A minibinder against aspartate/glutamate leucyltransferase

The starting design is a 79-residue minibinder that lays a sheet, a helix and a C-terminal tail against aspartate/glutamate leucyltransferase from Pseudomonas paraeruginosa. None of these binders has been made or tested; all structures and binding effects are predictions.

Target sequence: MTELARLKFYATQPHPCSYLPEEQATTLFLDPSQPMDTQLYASLSEVGFRRSGDHLYRPHCQHCTACIAARIPVAGFSPNRQQRRILKRNAELQVIRKRPSFNEEYYDLYRRYIEQRHADGDMYPPSRDQFATFLVRDLPFCCFFEFRLHGRLLAIAVTDVLPNGLSAVYTFYDPDEEQRSLGRYAILWQIAETERLGLQAVYLGYWIKNCRKMNYKTQYRPIELFVNQRWVALT

Starting binder sequence: MEEVEIEFRPRIEGGRLVVTATAEGLDKAEFNPDTNTLYIQANDNVFLYRFDPETLEPRLLEYKRNEELIRALHFGDDQ

Modelled complex:
Amino acid sequence: MTELARLKFYATQPHPCSYLPEEQATTLFLDPSQPMDTQLYASLSEVGFRRSGDHLYRPHCQHCTACIAARIPVAGFSPNRQQRRILKRNAELQVIRKRPSFNEEYYDLYRRYIEQRHADGDMYPPSRDQFATFLVRDLPFCCFFEFRLHGRLLAIAVTDVLPNGLSAVYTFYDPDEEQRSLGRYAILWQIAETERLGLQAVYLGYWIKNCRKMNYKTQYRPIELFVNQRWVALT
Amino acid sequence: MEEVEIEFRPRIEGGRLVVTATAEGLDKAEFNPDTNTLYIQANDNVFLYRFDPETLEPRLLEYKRNEELIRALHFGDDQ
Repeated sequence: MTELARLKFYATQPHPCSYLPEEQATTLFLDPSQPMDTQLYASLSEVGFRRSGDHLYRPHCQHCTACIAARIPVAGFSPNRQQRRILKRNAELQVIRKRPSFNEEYYDLYRRYIEQRHADGDMYPPSRDQFATFLVRDLPFCCFFEFRLHGRLLAIAVTDVLPNGLSAVYTFYDPDEEQRSLGRYAILWQIAETERLGLQAVYLGYWIKNCRKMNYKTQYRPIELFVNQRWVALT
Repeated sequence: MEEVEIEFRPRIEGGRLVVTATAEGLDKAEFNPDTNTLYIQANDNVFLYRFDPETLEPRLLEYKRNEELIRALHFGDDQ
């Protein structure tokens, strides 16, 4: 607690918001020269910070409060009928924990995912340098969960394993396996893994009510939203 | 690539390094005495300098254009 009060944070200049076009955005981030240890990251995640590459950041907009940190408390989670169908459909997949690394199999999956599903996003066009710089981080808490069907790689969940839970940093999957709902399966799998590890929650990043790309997170119930410096449950 | 001229004023106050700076278009200059680093925003440029507490010399750790910093901070948000 005292150590958090001594940390240095910087803010970006105001700029047009990527999610709500009529809004101005400002981003608060931890001094990049500050070492990012596991406890520091876990503590900041409890107050709405998220990791991007080697940065810890949160929204800090002057007039907009639309970006709301979301997490799934695993103790109360119960899958609905559709989620149980997704779990059953993917039950045969092997999930393998790996240290982050670069290889062409991973990059080929990432490239196909971005090109087919996110061509309109900030990560397009994909590149090997982009993939390596932002996702392949050899940090003590970071891992790749590989989702494989009979050896074929279907999905990677880039995940930070923290004392307070799992942070779902980024998930990419085979766009030709749309019937499997691999994005949802990865989150459901991480919920189960968090519970198995005796940890409390899955951290999903930001929810934005009026942004279609960012409003899906409340489909998991219960969900907790960080509002007015408190985690507030929705059931 | 546009060069921004930055005038640094490093000094010792109460046994600790303190650095201030001036530059054309300066929006922010914030020093972190725990890491001896200076964060500078000037126009569309963002700099991070580390100062040697013995020589008082700066070393550039990171330079980004403002747009580049924003993209790096929000990488992967729209999954």

The binder's sheet and an adjoining loop meet the target around Tyr10, Phe29 and Ser33. Its helix covers target Thr27 and Phe29, and its tail reaches target Arg50, Phe134 and Tyr170. Each step makes one substitution in the incumbent, the best binder so far.

Step 1, T37R, replaces a strand threonine that hydrogen-bonds to target Asp31 and Ser33. The binder is now predicted to bind less readily. No reliable pose emerges, so we can only suspect that arginine is too long for this polar site.

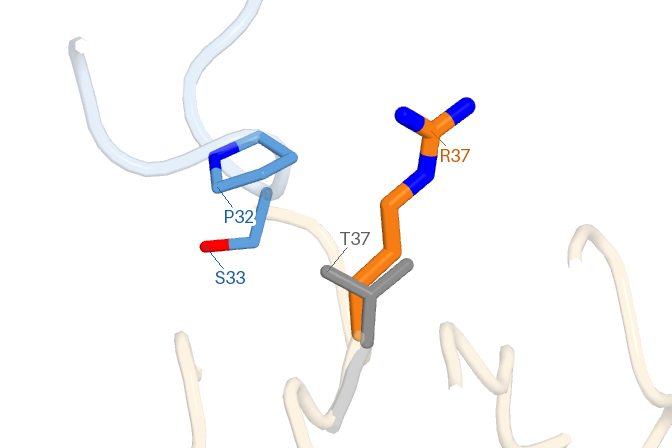
T37R near target Pro32 and Ser33, with the old binder overlaid on the new pose, the old side chain gray, the new orange and the target blue. Dashes in these pictures mark polar contacts in a single prediction; the description keeps to bonds found in a majority of the models.

Step 2, N32Q, lengthens a strand asparagine that touches target Lys8 and hydrogen-bonds to Asp31. Predicted affinity is reduced. The binder's placement is uncertain; the extra methylene may carry the amide past its partner.

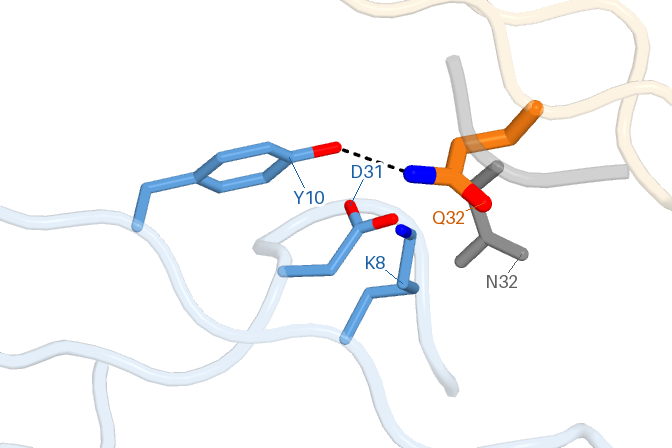
N32Q with target Lys8, Tyr10 and Asp31.

Step 3, G76L, changes a tail glycine that only grazes target Met123 and Tyr170. Relative to the incumbent, this raises predicted affinity, and it is kept. Leucine rests against target Leu135 and Tyr170, probably burying nonpolar surface that glycine cannot cover.

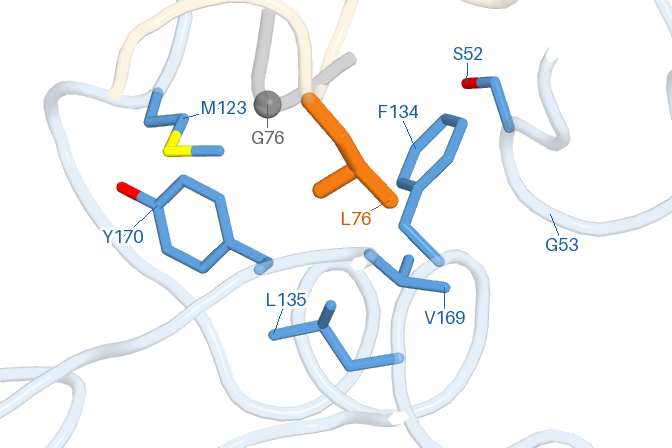
G76L with target Met123, Leu135 and Tyr170.

Step 4, N66Q, extends a helix asparagine hydrogen-bonded to target Gln13. The expected effect on affinity is slightly beneficial, and the substitution carries forward. Glutamine packs against Gln13 instead, while contacts with target Ala11 and Thr12 lapse elsewhere, so the small gain has no clear explanation.

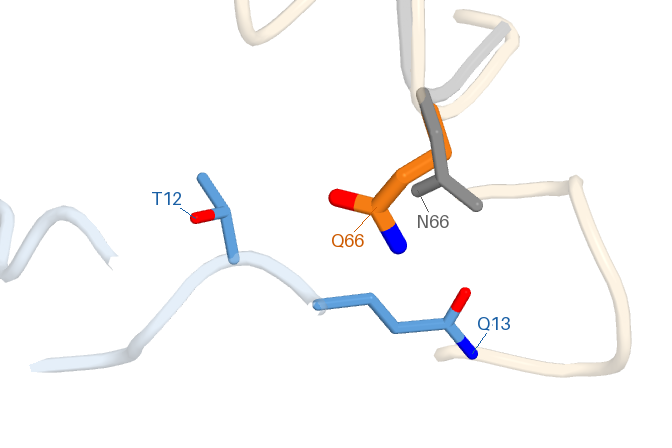
N66Q with target Thr12 and Gln13.

Step 5, Y39L, replaces a strand tyrosine lying against target Tyr10 and Phe29. The binder is predicted to bind much as before, and tyrosine stays. Leucine reaches both rings, suggesting that nonpolar contact matters more here than aromaticity.

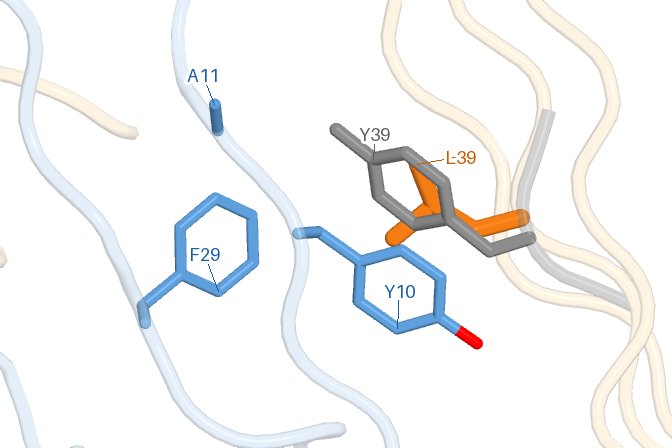
Y39L with target Tyr10, Ala11 and Phe29.

Step 6, Q79S, shortens the terminal glutamine, which touches target Tyr170 and hydrogen-bonds to the Val169 backbone. Computed affinity is essentially unchanged, so the incumbent stands. Serine keeps the Tyr170 contact without the hydrogen bond, which may be worth little at a mobile chain end.

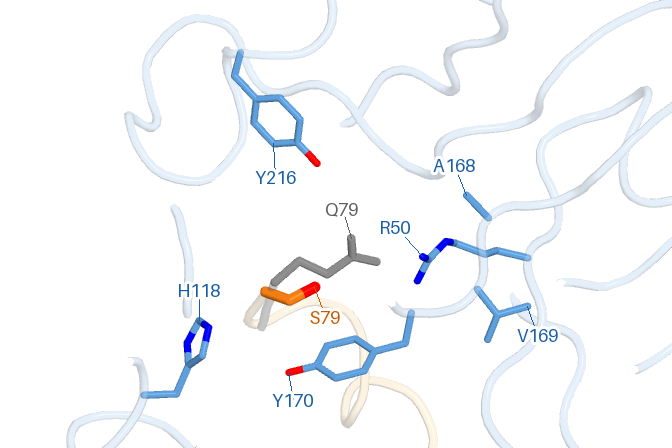
Q79S with target Val169 and Tyr170.

Step 7, D34E, lengthens a loop aspartate that forms a salt bridge with target Arg6. This leaves modelled affinity near baseline and is not adopted. Glutamate keeps the bridge and adds packing on Arg6; either acid apparently reaches the positive charge.

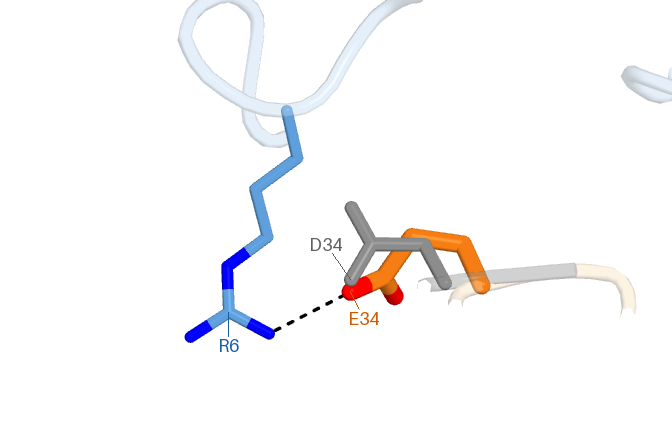
D34E with target Arg6.

Step 8, F75W, enlarges a tail phenylalanine nestled against target Met123, Gln130 and Phe134. The predicted effect on affinity is detrimental. Tryptophan retains those partners and adds target Asp122, while binder Gln79 changes its hydrogen bonds. The larger ring may shift the tail, though the contacts do not settle the cause.

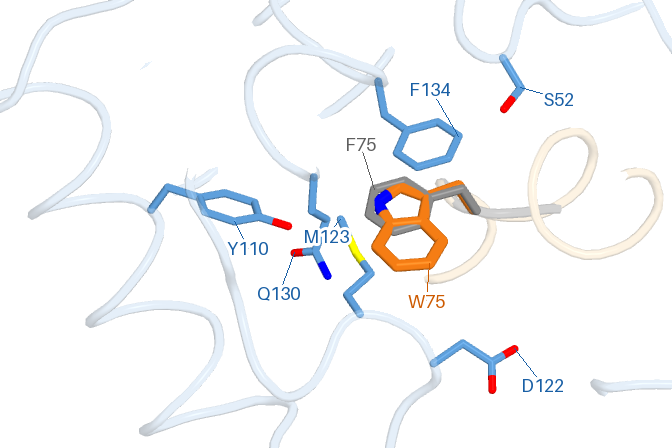
F75W with target Asp122, Met123, Gln130 and Phe134.

Step 9, D78P, replaces a tail aspartate salt-bridged to target Lys213. The binder is now expected to bind less readily. Proline touches target Tyr19, Lys213 and Met214, but the bridge is gone, as are hydrogen bonds from neighboring tail residues to target Arg50 and Tyr19. Lost charge and a constrained backbone may both contribute.

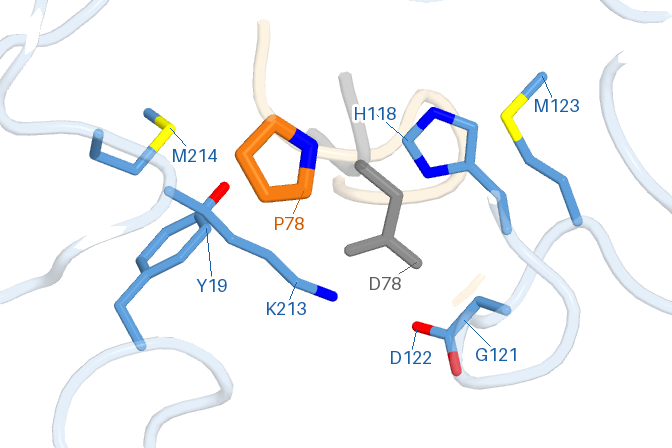
D78P with target Tyr19, Lys213 and Met214.

Step 10, T35L, changes a loop threonine that touches and hydrogen-bonds to target Ser33. Predicted affinity is greatly improved, and T35L joins G76L and N66Q in the incumbent. Leucine gives up the hydrogen bond but lies along target Ser33, Gln34 and Pro35. Covering this broader surface, including the nonpolar proline ring, plausibly outweighs a bond that water could also supply.

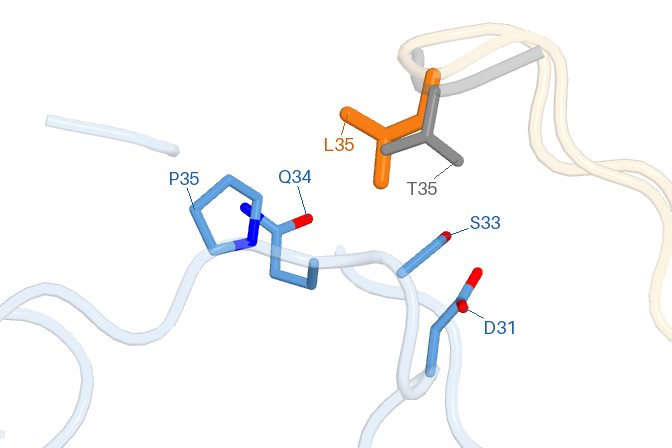
T35L with target Ser33, Gln34 and Pro35.

Step 11 repeats F75W in this incumbent, where the phenylalanine still meets target Met123, Gln130 and Phe134. It holds computed affinity near baseline and is not kept. Tryptophan again adds target Asp122. The extra bulk helps in neither background, and why it costs something only in the earlier one is unclear.

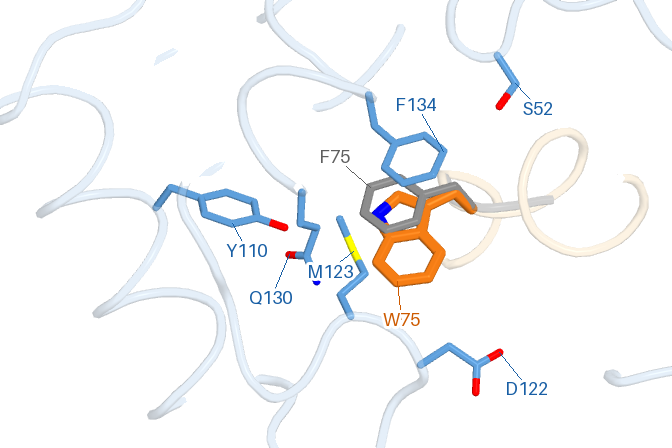
F75W with target Asp122, Met123, Gln130 and Phe134.

Step 12 revisits D34E, at the loop aspartate paired with target Arg6. No appreciable effect on affinity is expected, and aspartate stays. Glutamate again preserves the bridge and packs on Arg6, supporting the idea that this site tolerates either length.

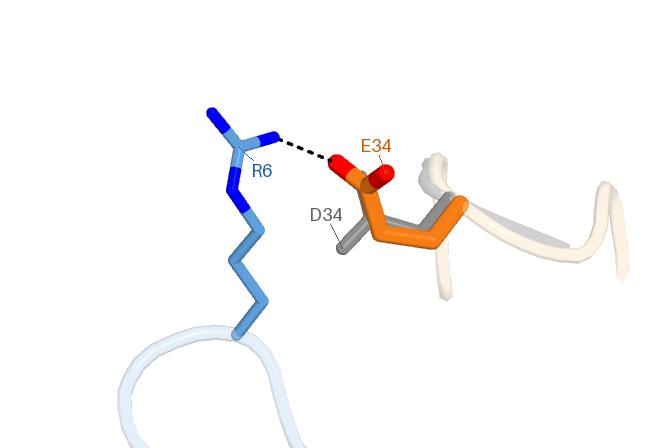
D34E beside target Arg6.

Step 13, L76D, replaces the tail leucine that contacts target Leu135 and Tyr170 and whose backbone hydrogen-bonds to Arg50. The binder is now predicted to bind less readily. Aspartate leaves those partners for target Gly121 and the backbone of Asp122, close to that residue's own negative charge. Lost nonpolar packing and repulsion are the likely costs, consistent with leucine's advantage over glycine.

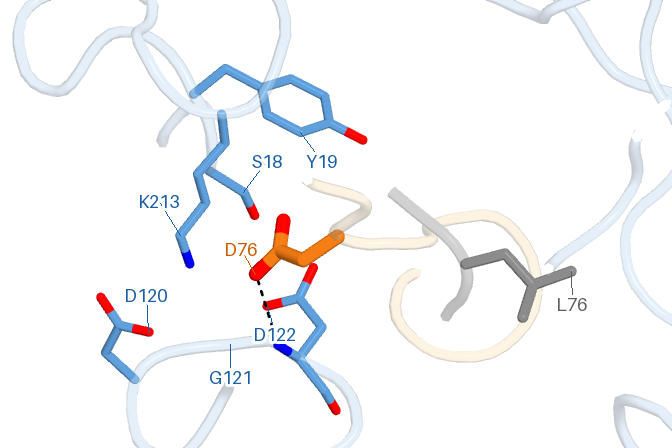
L76D near target Gly121 and Asp122, with the old binder overlaid on the new pose.

Step 14, D27I, changes a strand aspartate that by now scarcely reaches target Gln13. Modelled affinity is about the same, and the incumbent remains. Isoleucine packs against Gln13, but the tail loses a hydrogen bond and a salt bridge to target Arg50, perhaps offsetting any gain.

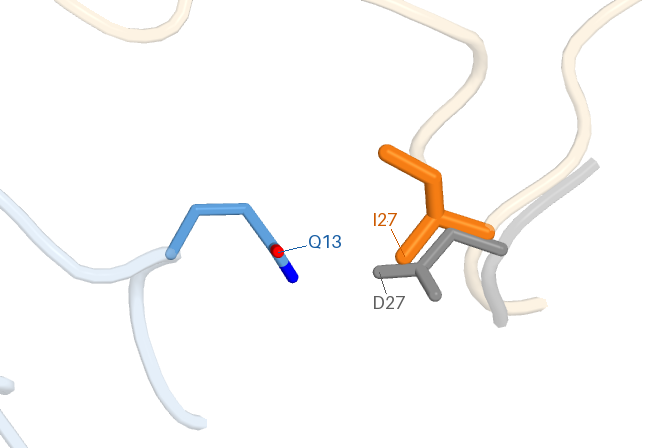
D27I with target Gln13.

Step 15, F31Y, adds a hydroxyl to a strand phenylalanine in marginal contact with target Lys8. Against the incumbent, it slightly lowers predicted affinity. Tyrosine is just as peripheral, so local contacts offer no explanation, although the distant tail again loses its bonds to target Arg50.

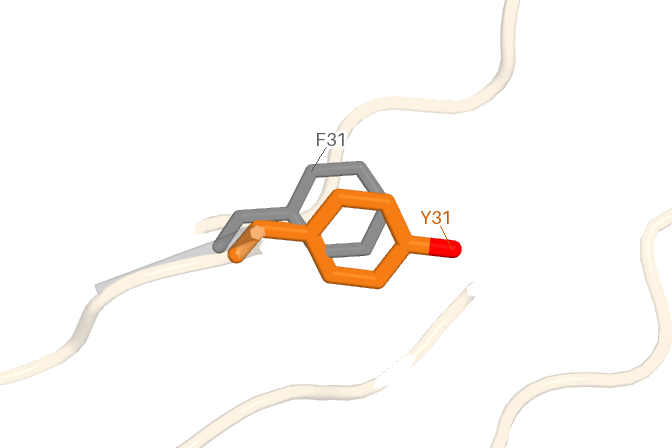
F31Y, with no target residue close enough to draw.

Step 16, I70Y, replaces a helix isoleucine resting on target Thr12 and His15. Little effect on affinity is expected, and isoleucine is retained. Tyrosine contacts target His15 and Pro16, apparently trading one patch for another of similar value.

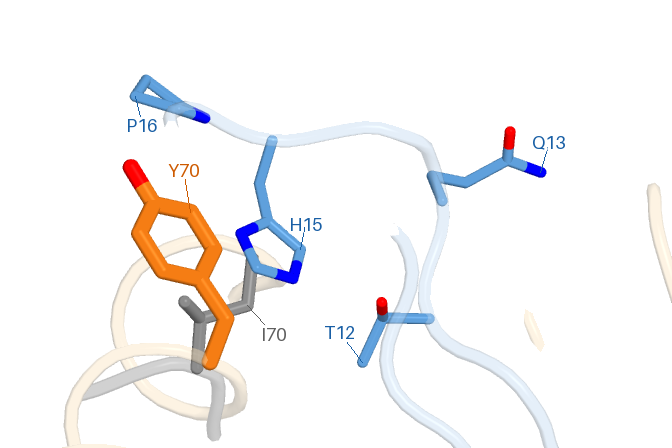
I70Y with target Thr12, His15 and Pro16.

Step 17, D78F, changes the tail aspartate that now only skims target Lys213, Tyr170 and nearby residues. The binder is predicted to bind about as before, and the substitution is dropped. Phenylalanine meets target Ser18, Tyr19, Lys213 and Met214, and its backbone hydrogen-bonds to Tyr170. Meanwhile binder Asp77 loses its bridge to target Arg50 and binder His74 leaves target Tyr57, so gains and losses may cancel.

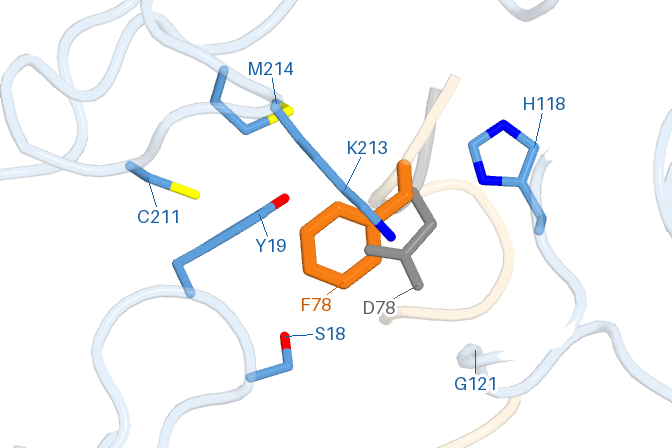
D78F with target Ser18, Tyr19, Lys213 and Met214.

The best design combines T35L, N66Q and G76L. Its interface is modelled with confidence, and it is predicted to bind far better than the starting design.

Final binder sequence: MEEVEIEFRPRIEGGRLVVTATAEGLDKAEFNPDLNTLYIQANDNVFLYRFDPETLEPRLLEYKRQEELIRALHFLDDQ

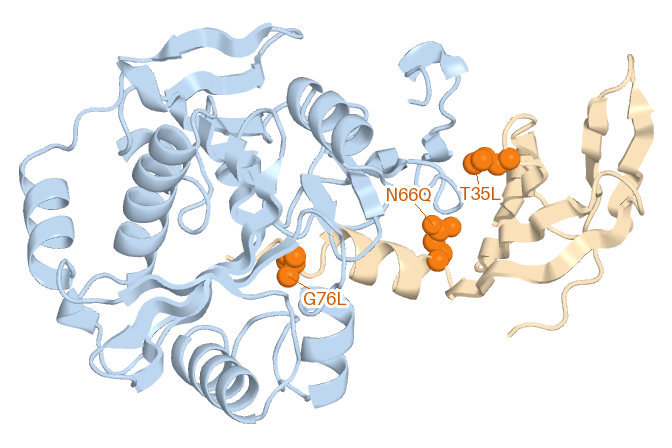
The final complex, with the target pale blue, the binder pale orange and the side chains that differ from the start as orange spheres.

For this target, the predictions favor leucine at two binder loop positions: above all 35, along target Ser33 to Pro35, and also 76, against target Leu135 and Tyr170. Glutamine at binder position 66 has a slight edge over asparagine. They also favor keeping the binder's short polar Asn32 and Thr37 beside target Asp31 and Ser33. Either acid serves at position 34, facing target Arg6, and tyrosine or leucine serves at 39, over target Tyr10 and Phe29. Binder Phe75 is large enough for the target's Met123 and Phe134 patch, and position 70 accepts isoleucine or tyrosine. Binder Leu69, Leu73, His74 and Asp77 also carry the modelled interface, though no step varies them.

The predictions argue against arginine at binder position 37, glutamine at 32, aspartate at 76, proline at 78 and, mildly, tyrosine at 31, while tryptophan at 75 is neutral at best. They favor added nonpolar contact where it leaves the surrounding interface largely intact.